Mutations in an antibody Fv against a Klebsiella oxytoca winged helix-turn-helix protein

The antibody covered a surface of strands and loops on a winged helix-turn-helix domain-containing protein from Klebsiella oxytoca, formed by one segment near each end of the sequence. Structures and binding outcomes alike came from computation, and nothing was measured. Numbering is sequential along each chain.

Target: MDAYNSNKDAEIYGYCIGENIEFRVCPPVLVNICTGRSIRLRPTMARLLGYFLQHARDKLISDSRIVSDVFEQYGLKCSQQRLWQAVRALKEVLSKCGFKREFIMRIRNSGFTLSDERVVTLFLRDPFDNQEG

Starting Fv: VH: EVQLVESGGGLIQPGGSLRLSCSASEFTISSYAITWVRQAPGKGLEWVSIIYPRGITFYADSVKGRFSISRDDSRNTLYLQMNSLRAEDTAVYYCARDLHKGKEVVLFVALDIWGQGTMVTVSS VL: QSALTQPPSASGSPGQSVTISCTGTRSDVLLLNYVSWYQQHPGKAPKLIISEVKKRPSGVPARFSGSKSGNRASLTVSGLQTEDEADYYCSSNSSILLGIVFGTGTKVTVL

Here is the predicted structure of the unmutated complex.
């Protein structure tokens, strides 16, 4: 019941992906903790990665939902080919940052799913404790 | 009184194993992130491990693969299983509580309740 | 490697002010966003005296104050008293994967 306080909306700082990768959301940066490599992400790619990570436990992340929520809501048109190219570019950036394992997997005729890599959401403040008055 | 009390320290040979316990009084241990912090004689503080309310754990590189943090919610007790002990593991081991109550992984912590510490000596 | 460097010692006479620095060595500008400070008397466990850069927990005297600028955090003890003689450690995180980082520690001596 306490989790439903009106001031419980916490800011997401970012995500921990596996053992070595941290994605920070503001500014959007992908960081390899072991090597120190960091890559600034452009806004649409950051939204795409954040969308995948936010839905990491879903069995299916459909093409139409990604197009709607990542592109069209922000005034961008996105064909199926453009979506595929955006995901490929995201996979390349993950690889350049040092994440070499398969993470974003295609489900034919449907959408995508994520591997069983550990994904941990990182908060600046716990939603329960952000009552500063 | 709100407190943490460590036990289980002692003298052990290199390569040995030891399990530390940390009992919490007057608060629910699973509602907070709880840490192990150690301090070698005459040295500074070194973080060892943390467990968050949902059971997610992290370890310092120096202990990863050798130490395991766990929690028994029915006994309101935290554990640190230490295997393959080395001389450099010699330290006073403290358990300490993050002051933030909640279930989410919060990046920044502040340790408001500390136990008295338990001494672990690893020597031939 | 510790990413937080403190001077090994600091001193002052009763009533004076002492400032202890805590300097981040990683390039992550968020390393010191939520700096905490701990006081440790000999043979005792550390005690939290400052959280979130400048917040004092209940029971901590107002003469303790904290601040941050860039990669440097500071603890100031104004109106120094003999019981303030202790070791002081800053702490923060640069990443959840690196965990909690403690500073190298500063021994404060009251002259």
């Amino acid at each position: 019941m306490d989790a439903y306080n009106s001031n419980k909306d916490a800011e997401i700082y970012g995500y921990c992906i596996g053992e070595n990768i941290e994605f920070r959301v503001c500014p959007p940066v992908l960081v390899n903790i072991c090597t120190g490599r960091s890559i600034r992400l452009r806004p649409t790619m950051a939204r795409l990665l954040g969308y995948f990570l936010q839905h990491a436990r879903d069995k299916l992340i459909s093409d139409s939902r990604i197009v709607s929520d990542v592109f069209e809501q922000y005034g961008l048109k996105c064909s199926q080919q453009r979506l595929w190219q955006a995901v490929r570019a995201l996979k390349e950036v993950l690889s350049k940052c040092g994440f070499k394992r398969e993470f974003i997997m295609r489900i034919r005729n449907s959408g995508f799913t994520l591997s069983d890599e550990r994904v941990v959401t990182l908060f600046l403040r716990d939603p329960f404790d952000n009552q500063e008055g | 009184e709100v407190q943490l009390v460590e036990s289980g320290g002692g003298l052990i040979q290199p390569g040995g194993s030891l399990r530390l316990s940390c009992s919490a009084s007057e608060f629910t241990i699973s509602s907070y992130a709880i840490t192990w912090v150690r301090q070698a004689p005459g040295k500074g503080l070194e973080w060892v491990s943390i467990i968050y309310p949902r059971g997610i754990t992290f370890y310092a590189d120096s202990v990863k693969g050798r130490f395991s943090i766990s929690r028994d919610d029915s006994r309101n007790t935290l554990y640190l299983q230490m295997n393959s002990l080395r001389a450099e593991d010699t330290a006073v081991y403290y358990c300490a509580r993050d002051l933030h109550k909640g279930k989410e992984v919060v990046l920044f912590v502040a340790l408001d309740i500390w136990g008295q510490g338990t001494m672990v000596t690893v020597s031939s | 490697q510790s990413a937080l460097t403190q001077p090994p010692s600091a001193s002052g006479s009763p009533g004076q002010s002492v400032t202890i620095s805590c300097t981040g060595t990683r390039s992550d500008v968020l390393l010191l966003n939520y700096v905490s400070w701990y006081q440790q008397h000999p043979g005792k466990a550390p005690k939290l005296i400052i959280s979130e850069v400048k917040k004092r927990p209940s029971g901590v005297p107002a003469r303790f104050s904290g601040s941050k600028s860039g990669n440097r955090a500071s603890l100031t003890v104004s109106g120094l008293q003999t019981e303030d003689e202790a070791d002081y450690y800053c702490s923060s995180n640069s990443s959840i994967l690196l965990g909690i980082v403690f500073g190298t520690g500063t021994k404060v001596t009251v002259l």

Initially, heavy CDR-H3 lay along target F123 to P127, hydrogen bonding through the backbone, and CDR-H2 touched target R118 and V120. Light CDR-L3 covered target C16, E19, N20, E22 and I33. Each round mutated the running best and was compared with it.

With heavy T57→L + light Y34→V + light L97→V engineered in, the target was predicted to find the Fv a far looser partner. Heavy T57 had made a backbone hydrogen bond to target R118, light Y34 had rested on target L124, and light L97 on target C16, E19, N20 and I33. The smaller valines may have underfilled these sites, but no reliable pose emerged. The starting design was retained.

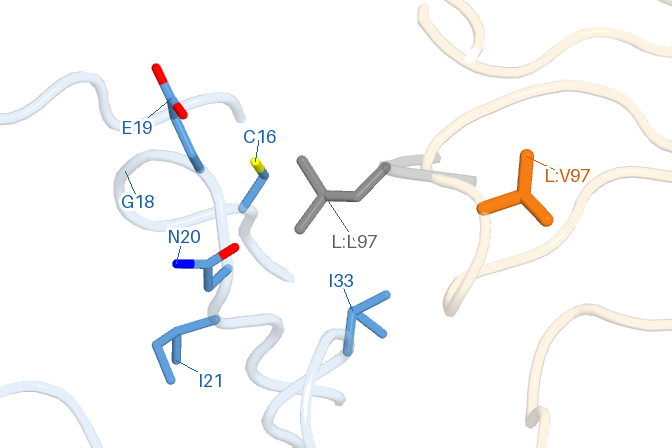
Light L97→V, overlaid on the earlier pose near target C16, E19, N20 and I33, with the old side chain gray, the new one orange and target residues blue. Here and below, any dashes link polar atoms that lie close in one sampled model; some don't hold up in repeat predictions, and the text doesn't count them.

Heavy K101→H + heavy V105→N + heavy F108→V: predicted binding deteriorated sharply versus the running best. Heavy V105 had packed against target V120 and paired its backbone with target F123, while the other two residues only grazed the target. Polar asparagine plausibly suited that nonpolar contact poorly, although the variant could not be placed with confidence. It was dropped.

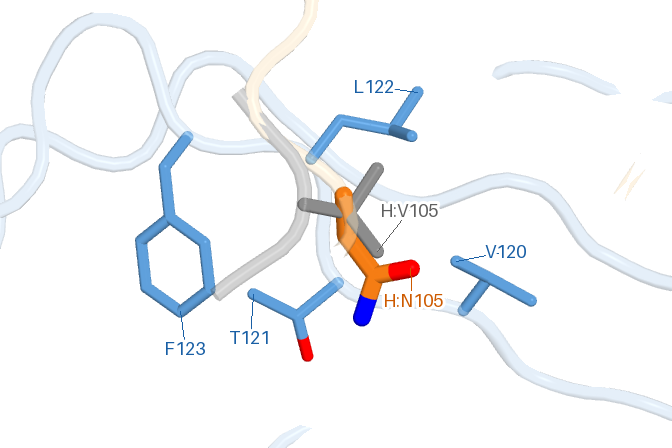
Heavy V105→N beside target V120, L122 and F123.

According to the structural model, heavy E104→H + light Y34→F + light L97→F increased binding. Light F97 kept the leucine's contacts and added target G18 and I21, suggesting that a flat ring covered this loop more fully. Light F34 reached target R125 as well as L124. Heavy H104 kept the backbone hydrogen bond to target D126 and packed against it instead of P127, with no negative charge now beside that aspartate. Heavy F58 also gained contact with target C16. The mutations, whose contributions could not be separated, were carried forward together.

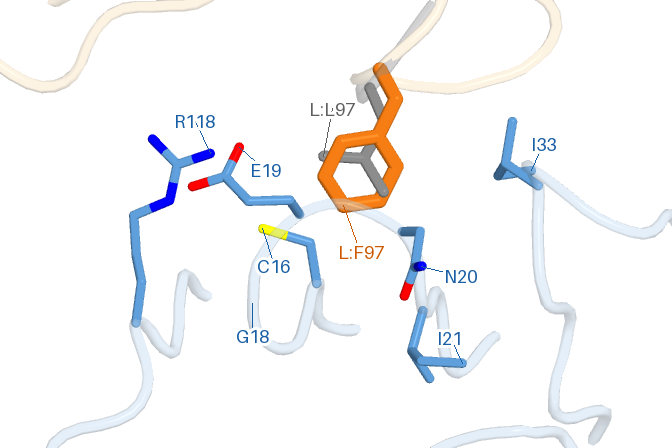
Light L97→F among target C16, G18, E19, N20, I21 and I33.

Given heavy I56→L + heavy F108→Y + light F97→L, the target was expected to find a much looser partner. These changes reshaped the side chain on target V120, added a hydroxyl near target L124 and removed the ring over the target's C16–I21 segment. No dependable pose remained, although the starting design had held one with light L97, so the heavy mutations probably contributed. None was kept.

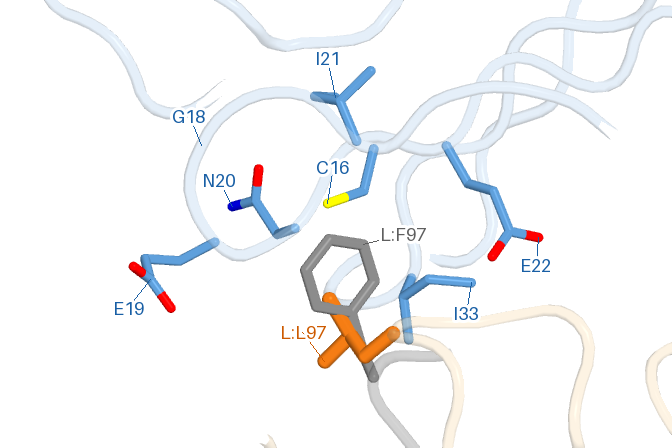
Light F97→L, overlaid on the earlier pose near target C16, G18, I21 and I33.

Heavy K103→D + light S94→V + light I96→P: modelled binding improved over the running best, and this variant replaced it. Light P96 still packed against target C16 and L122, and heavy F108 gained a backbone pairing with target L124. Yet backbone hydrogen bonds were lost from heavy 103 to target D126, light 94 to target R24 and light 96 to target E22. Proline may have stiffened CDR-L3 favorably, but the contacts alone did not explain the gain.

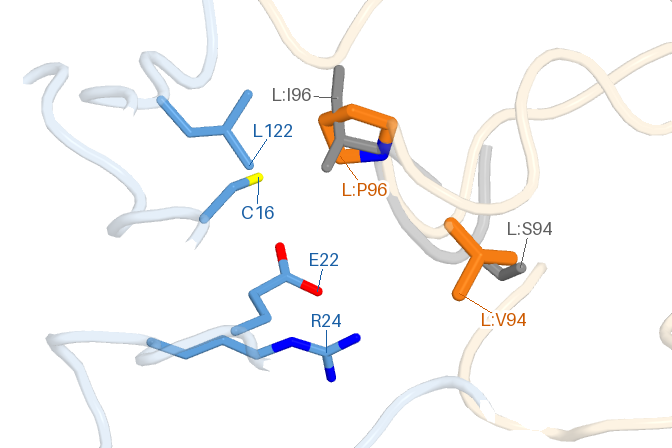
Light I96→P and light S94→V near target C16, E22, R24 and L122.

In the structural model, heavy H104→R + heavy V105→M + heavy L107→A greatly decreased binding. Heavy M105 reached target L122, but heavy A107 lost that contact and heavy R104 left target P127. The pose shifted, breaking the hydrogen bonds from heavy T57 to target R118 and heavy F108 to target L124. Redistributing bulk along CDR-H3 may have disturbed its fit, and the variant was set aside.

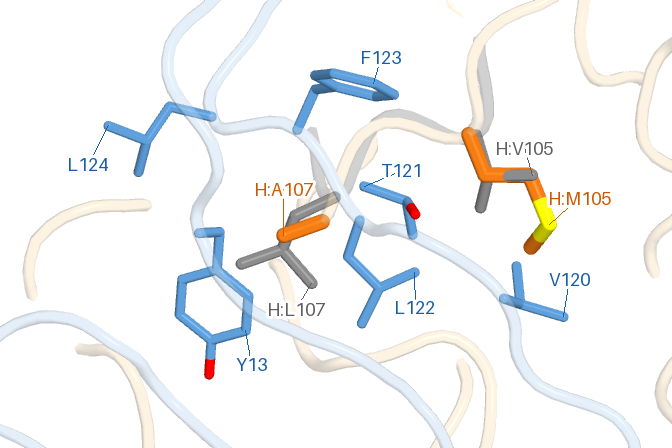
Heavy V105→M and heavy L107→A against target Y13, V120, L122 and F123.

Once light S58→T + light F97→Y + light L98→G were introduced, the Fv was predicted to be a far looser partner. The hydroxyl of light Y97 bonded to the backbone of target G18 and I21. However, light G98 and light S95 both lost target I33, and heavy F108 lost its pairing with target L124. Light 58 stayed off the interface. The new polar contacts apparently failed to offset these losses, and the running best stood.

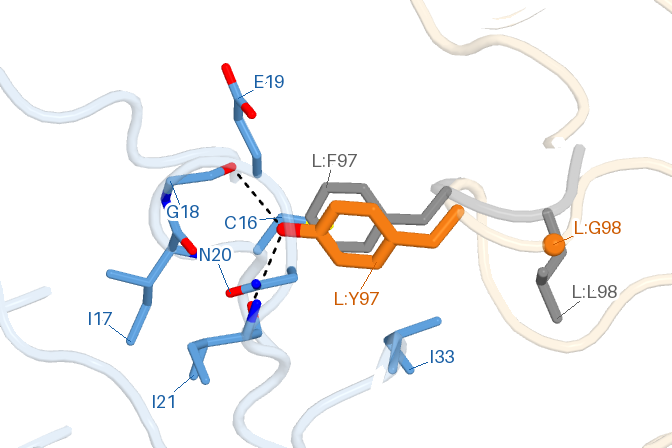
Light F97→Y and light L98→G near target G18, I21 and I33.

Heavy F58→Y + heavy H100→Y + light L32→F: computed binding fell steeply versus the running best. Heavy Y58 brushed target R118 and V120 rather than C16 and R118, heavy Y100 just reached target D126, and light F32 made no steady contact. The pose moved, separating heavy T57, H104 and V106 from target R118, P127 and R125, respectively. Larger peripheral rings seemed to displace more than they added, and were discarded.

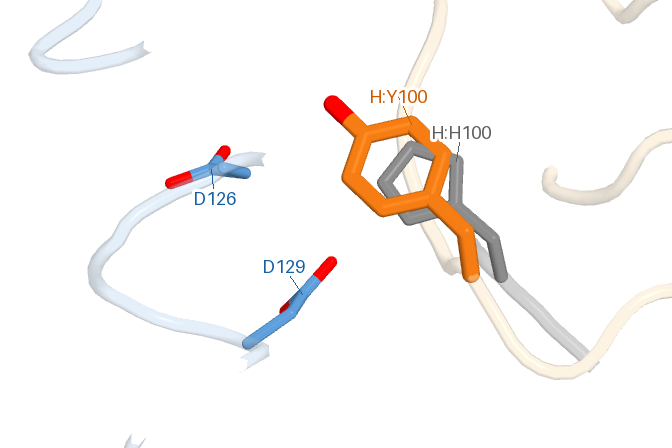
Heavy H100→Y near target D126 and D129.

The model indicated that heavy H100→R + heavy V105→L + light L32→V strongly decreased binding. Only heavy V105 had been in steady contact, at target V120 and F123. Leucine lacks valine's strand-favoring β-branch and may have unsettled the backbone pairing, but no credible pose was available to check this. The variant was dropped.

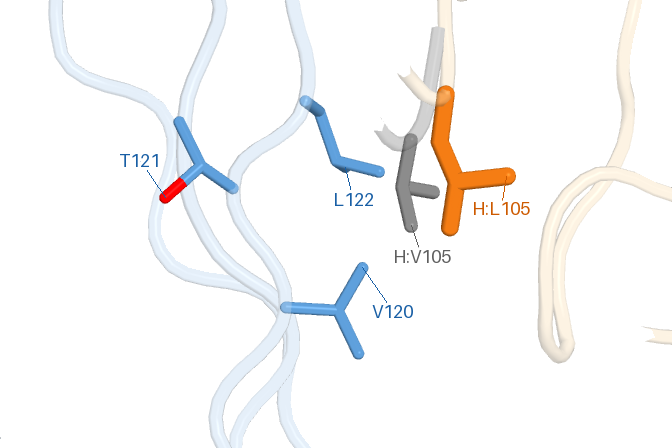
Heavy V105→L beside target V120, T121 and L122.

With heavy I56→L + heavy V106→M + heavy F108→L, the target was expected to find a much looser partner. The original residues had met target V120, R125 and L124, respectively. All the replacements remained hydrophobic, hinting that shape also mattered, but the pose was too uncertain to locate the cause. None was retained.

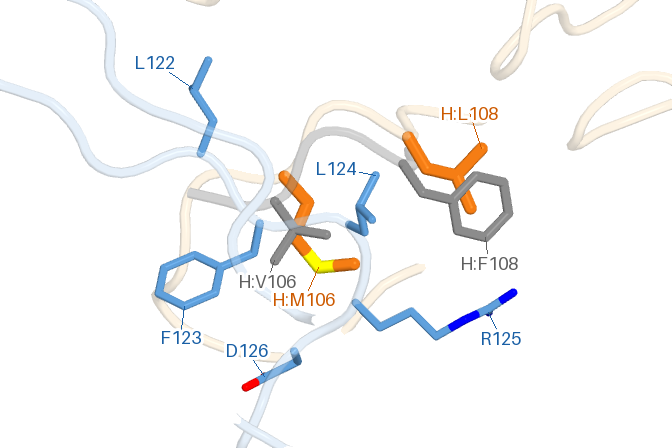
Heavy V106→M and heavy F108→L near target L124, R125 and D126.

Heavy H100→R + heavy L107→Y + light S58→R: predicted binding deteriorated greatly versus the running best. Heavy R100 reached target D129, heavy Y107 added target L124 to its packing on Y13 and L122, and light R58 stayed clear. Heavy F108, however, lost its backbone bond to target L124, perhaps crowded by the neighboring ring. The contacts did not fully account for so large a drop, and the variant was rejected.

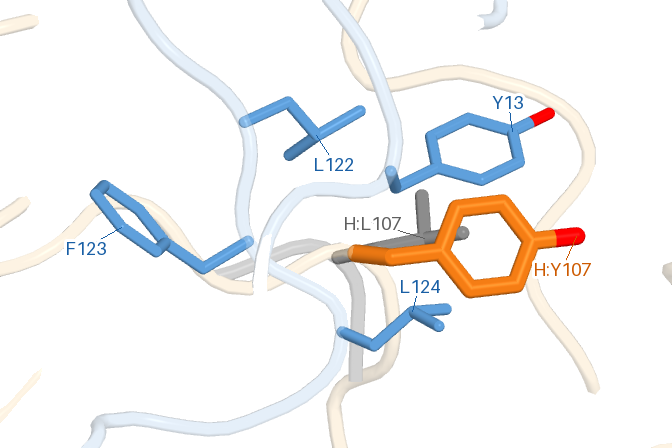
Heavy L107→Y against target Y13, L122, F123 and L124.

According to the structural model, heavy K101→I + light D28→E + light P96→L decreased binding by a wide margin. Light L96 left target C16 and L122 and only skimmed E22 and I33. Light S95 and L98 lost target I33, consistent with proline having held the loop in shape, and heavy F108 lost its bond to target L124. Heavy I101 gave up a faint contact with target D126, while light 28 remained uninvolved. The running best was unchanged.

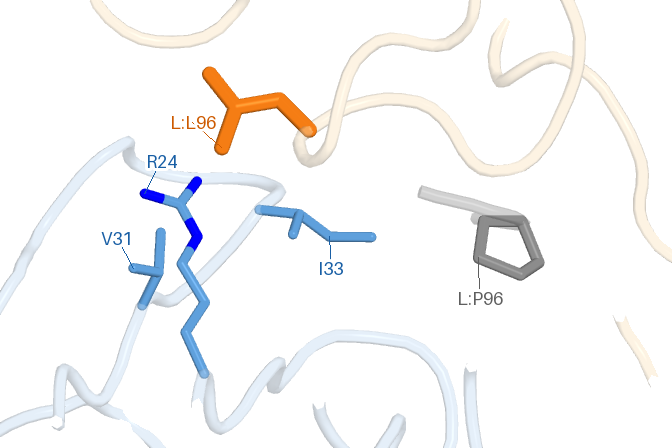
Light P96→L near target R24, V31 and I33, with the earlier binder overlaid on the new pose.

With heavy I34→M + heavy V106→W + light L30→G built in, the target was predicted to find a tighter partner. Heavy W106 packed against target D126 as well as R125, and heavy D103 and H104 gained hydrogen bonds to that aspartate, although heavy L107 left target Y13. The broad indole may have steadied this target loop. Heavy M34 and light G30 made no steady contact but could have acted indirectly. This became the running best.

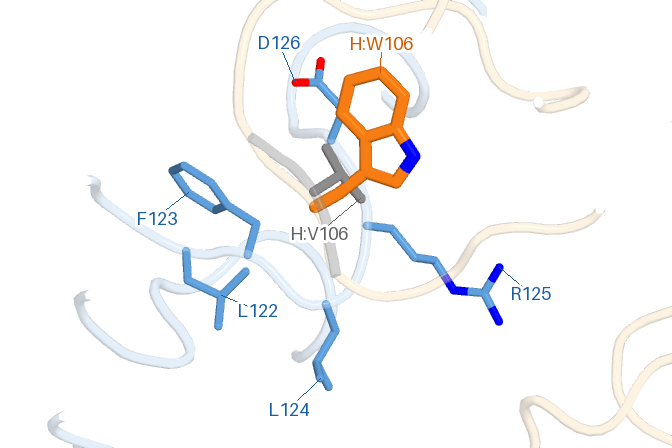
Heavy V106→W beside target L124, R125 and D126.

Light F34→Y + light V94→T + light F97→Y: modelled binding weakened greatly versus the running best. Light Y34 stayed on target L124, and light T94 grazed target E22 instead of R24. Light Y97 bonded to the backbone of target I17, G18 and I21 but lost N20. The pose shifted, costing hydrogen bonds from heavy H104 to target D126 and heavy L107 to target L124. The added hydroxyls may have drawn the Fv out of position, and were not kept.

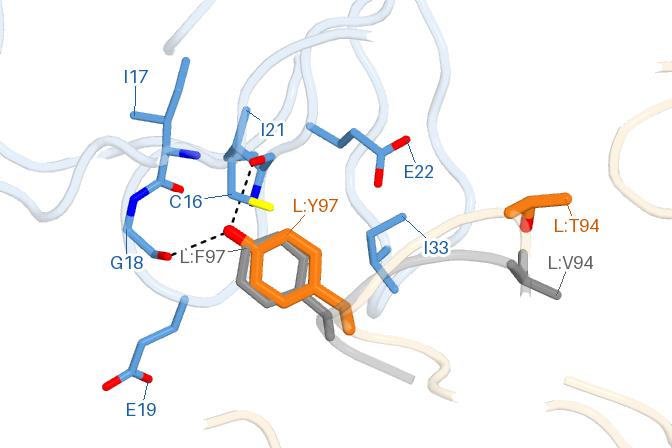
Light F97→Y and light V94→T near target I17, G18, I21 and E22.

In the model, heavy T57→L + heavy K101→T + heavy V105→T sharply decreased binding. Heavy T57 had bonded to target R118, and heavy K101 had lain loosely by target D126 and D129. Threonine at heavy 105 preserved valine's branching but brought a hydroxyl to the site facing target V120, a possible mismatch. No trustworthy pose resulted, and the variant was dropped.

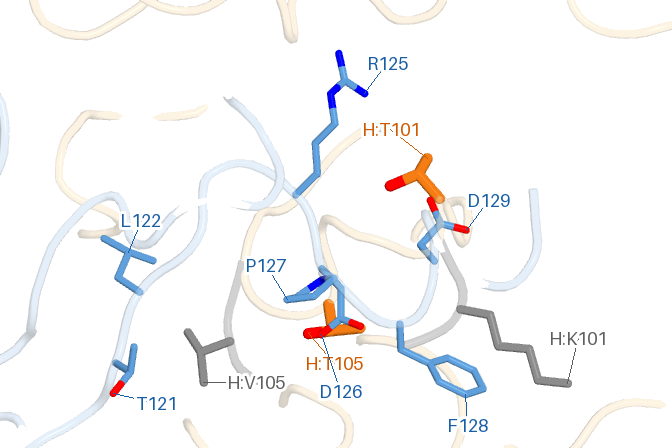
Heavy V105→T and heavy K101→T, overlaid on the earlier pose near target T121, L122, D126 and D129.

Given heavy V105→L + light S95→R + light F97→W, the target was expected to find a far looser partner. Light S95 had hydrogen bonded to target E22 and touched I33, close to the patch under light F97. Arginine and tryptophan may have overfilled this region, while heavy 105 again lost its valine at target V120. The pose was unresolved, and the variant was discarded.

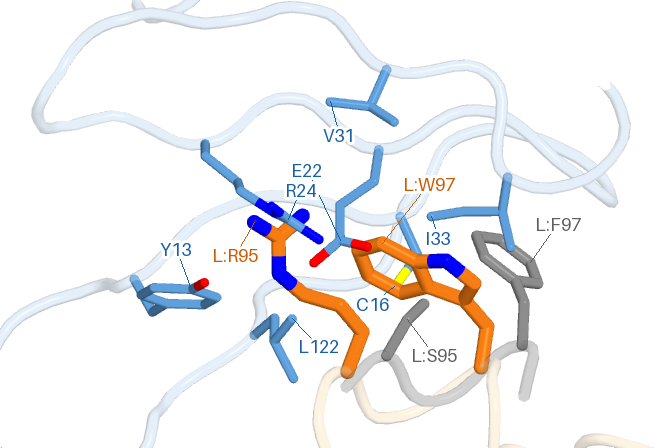
Light F97→W and light S95→R, overlaid on the earlier pose near target C16, E22, R24 and I33.

The best design overall combined heavy I34→M + K103→D + E104→H + V106→W with light L30→G + Y34→F + S94→V + I96→P + L97→F. Its predicted binding was far better than at the start, and its confidently modelled interface included a salt bridge between light E52 and target R125.

Final Fv: VH: EVQLVESGGGLIQPGGSLRLSCSASEFTISSYAMTWVRQAPGKGLEWVSIIYPRGITFYADSVKGRFSISRDDSRNTLYLQMNSLRAEDTAVYYCARDLHKGDHVWLFVALDIWGQGTMVTVSS VL: QSALTQPPSASGSPGQSVTISCTGTRSDVGLLNFVSWYQQHPGKAPKLIISEVKKRPSGVPARFSGSKSGNRASLTVSGLQTEDEADYYCSSNVSPFLGIVFGTGTKVTVL

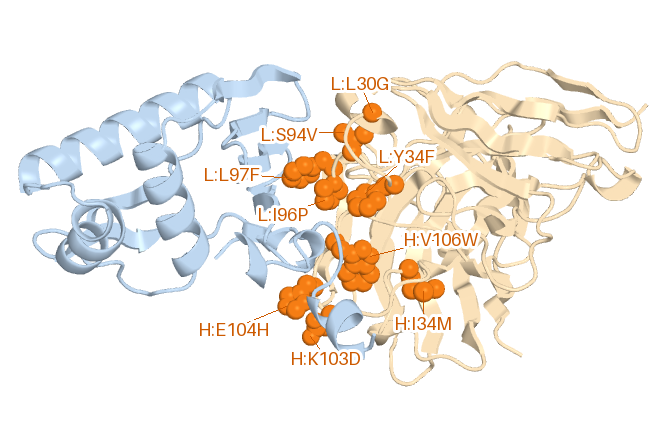
The final complex, with the target pale blue, the binder pale orange and side chains that differ from the start as orange spheres.

Because mutations came in groups, preferences at single positions remain inferences. The predictions favored a CDR-H3 whose backbone paired with target F123 and L124, with small, nonpolar valine at heavy 105, leucine at 107 and phenylalanine at 108. They favored histidine and tryptophan at heavy 104 and 106 around target R125 and D126, and retention of heavy I56 and T57 at target V120 and R118. On the light chain, they favored phenylalanine at 34 on target L124, serine at 95 for target E22, proline at 96 on target C16 and L122, phenylalanine at 97 over the target's C16–I21 segment, and leucine at 98 on target I33. They disfavored variants that replaced heavy V105, put anything smaller, larger or hydroxylated in place of light F97, or gained peripheral contacts at the expense of the backbone pairing with target L124.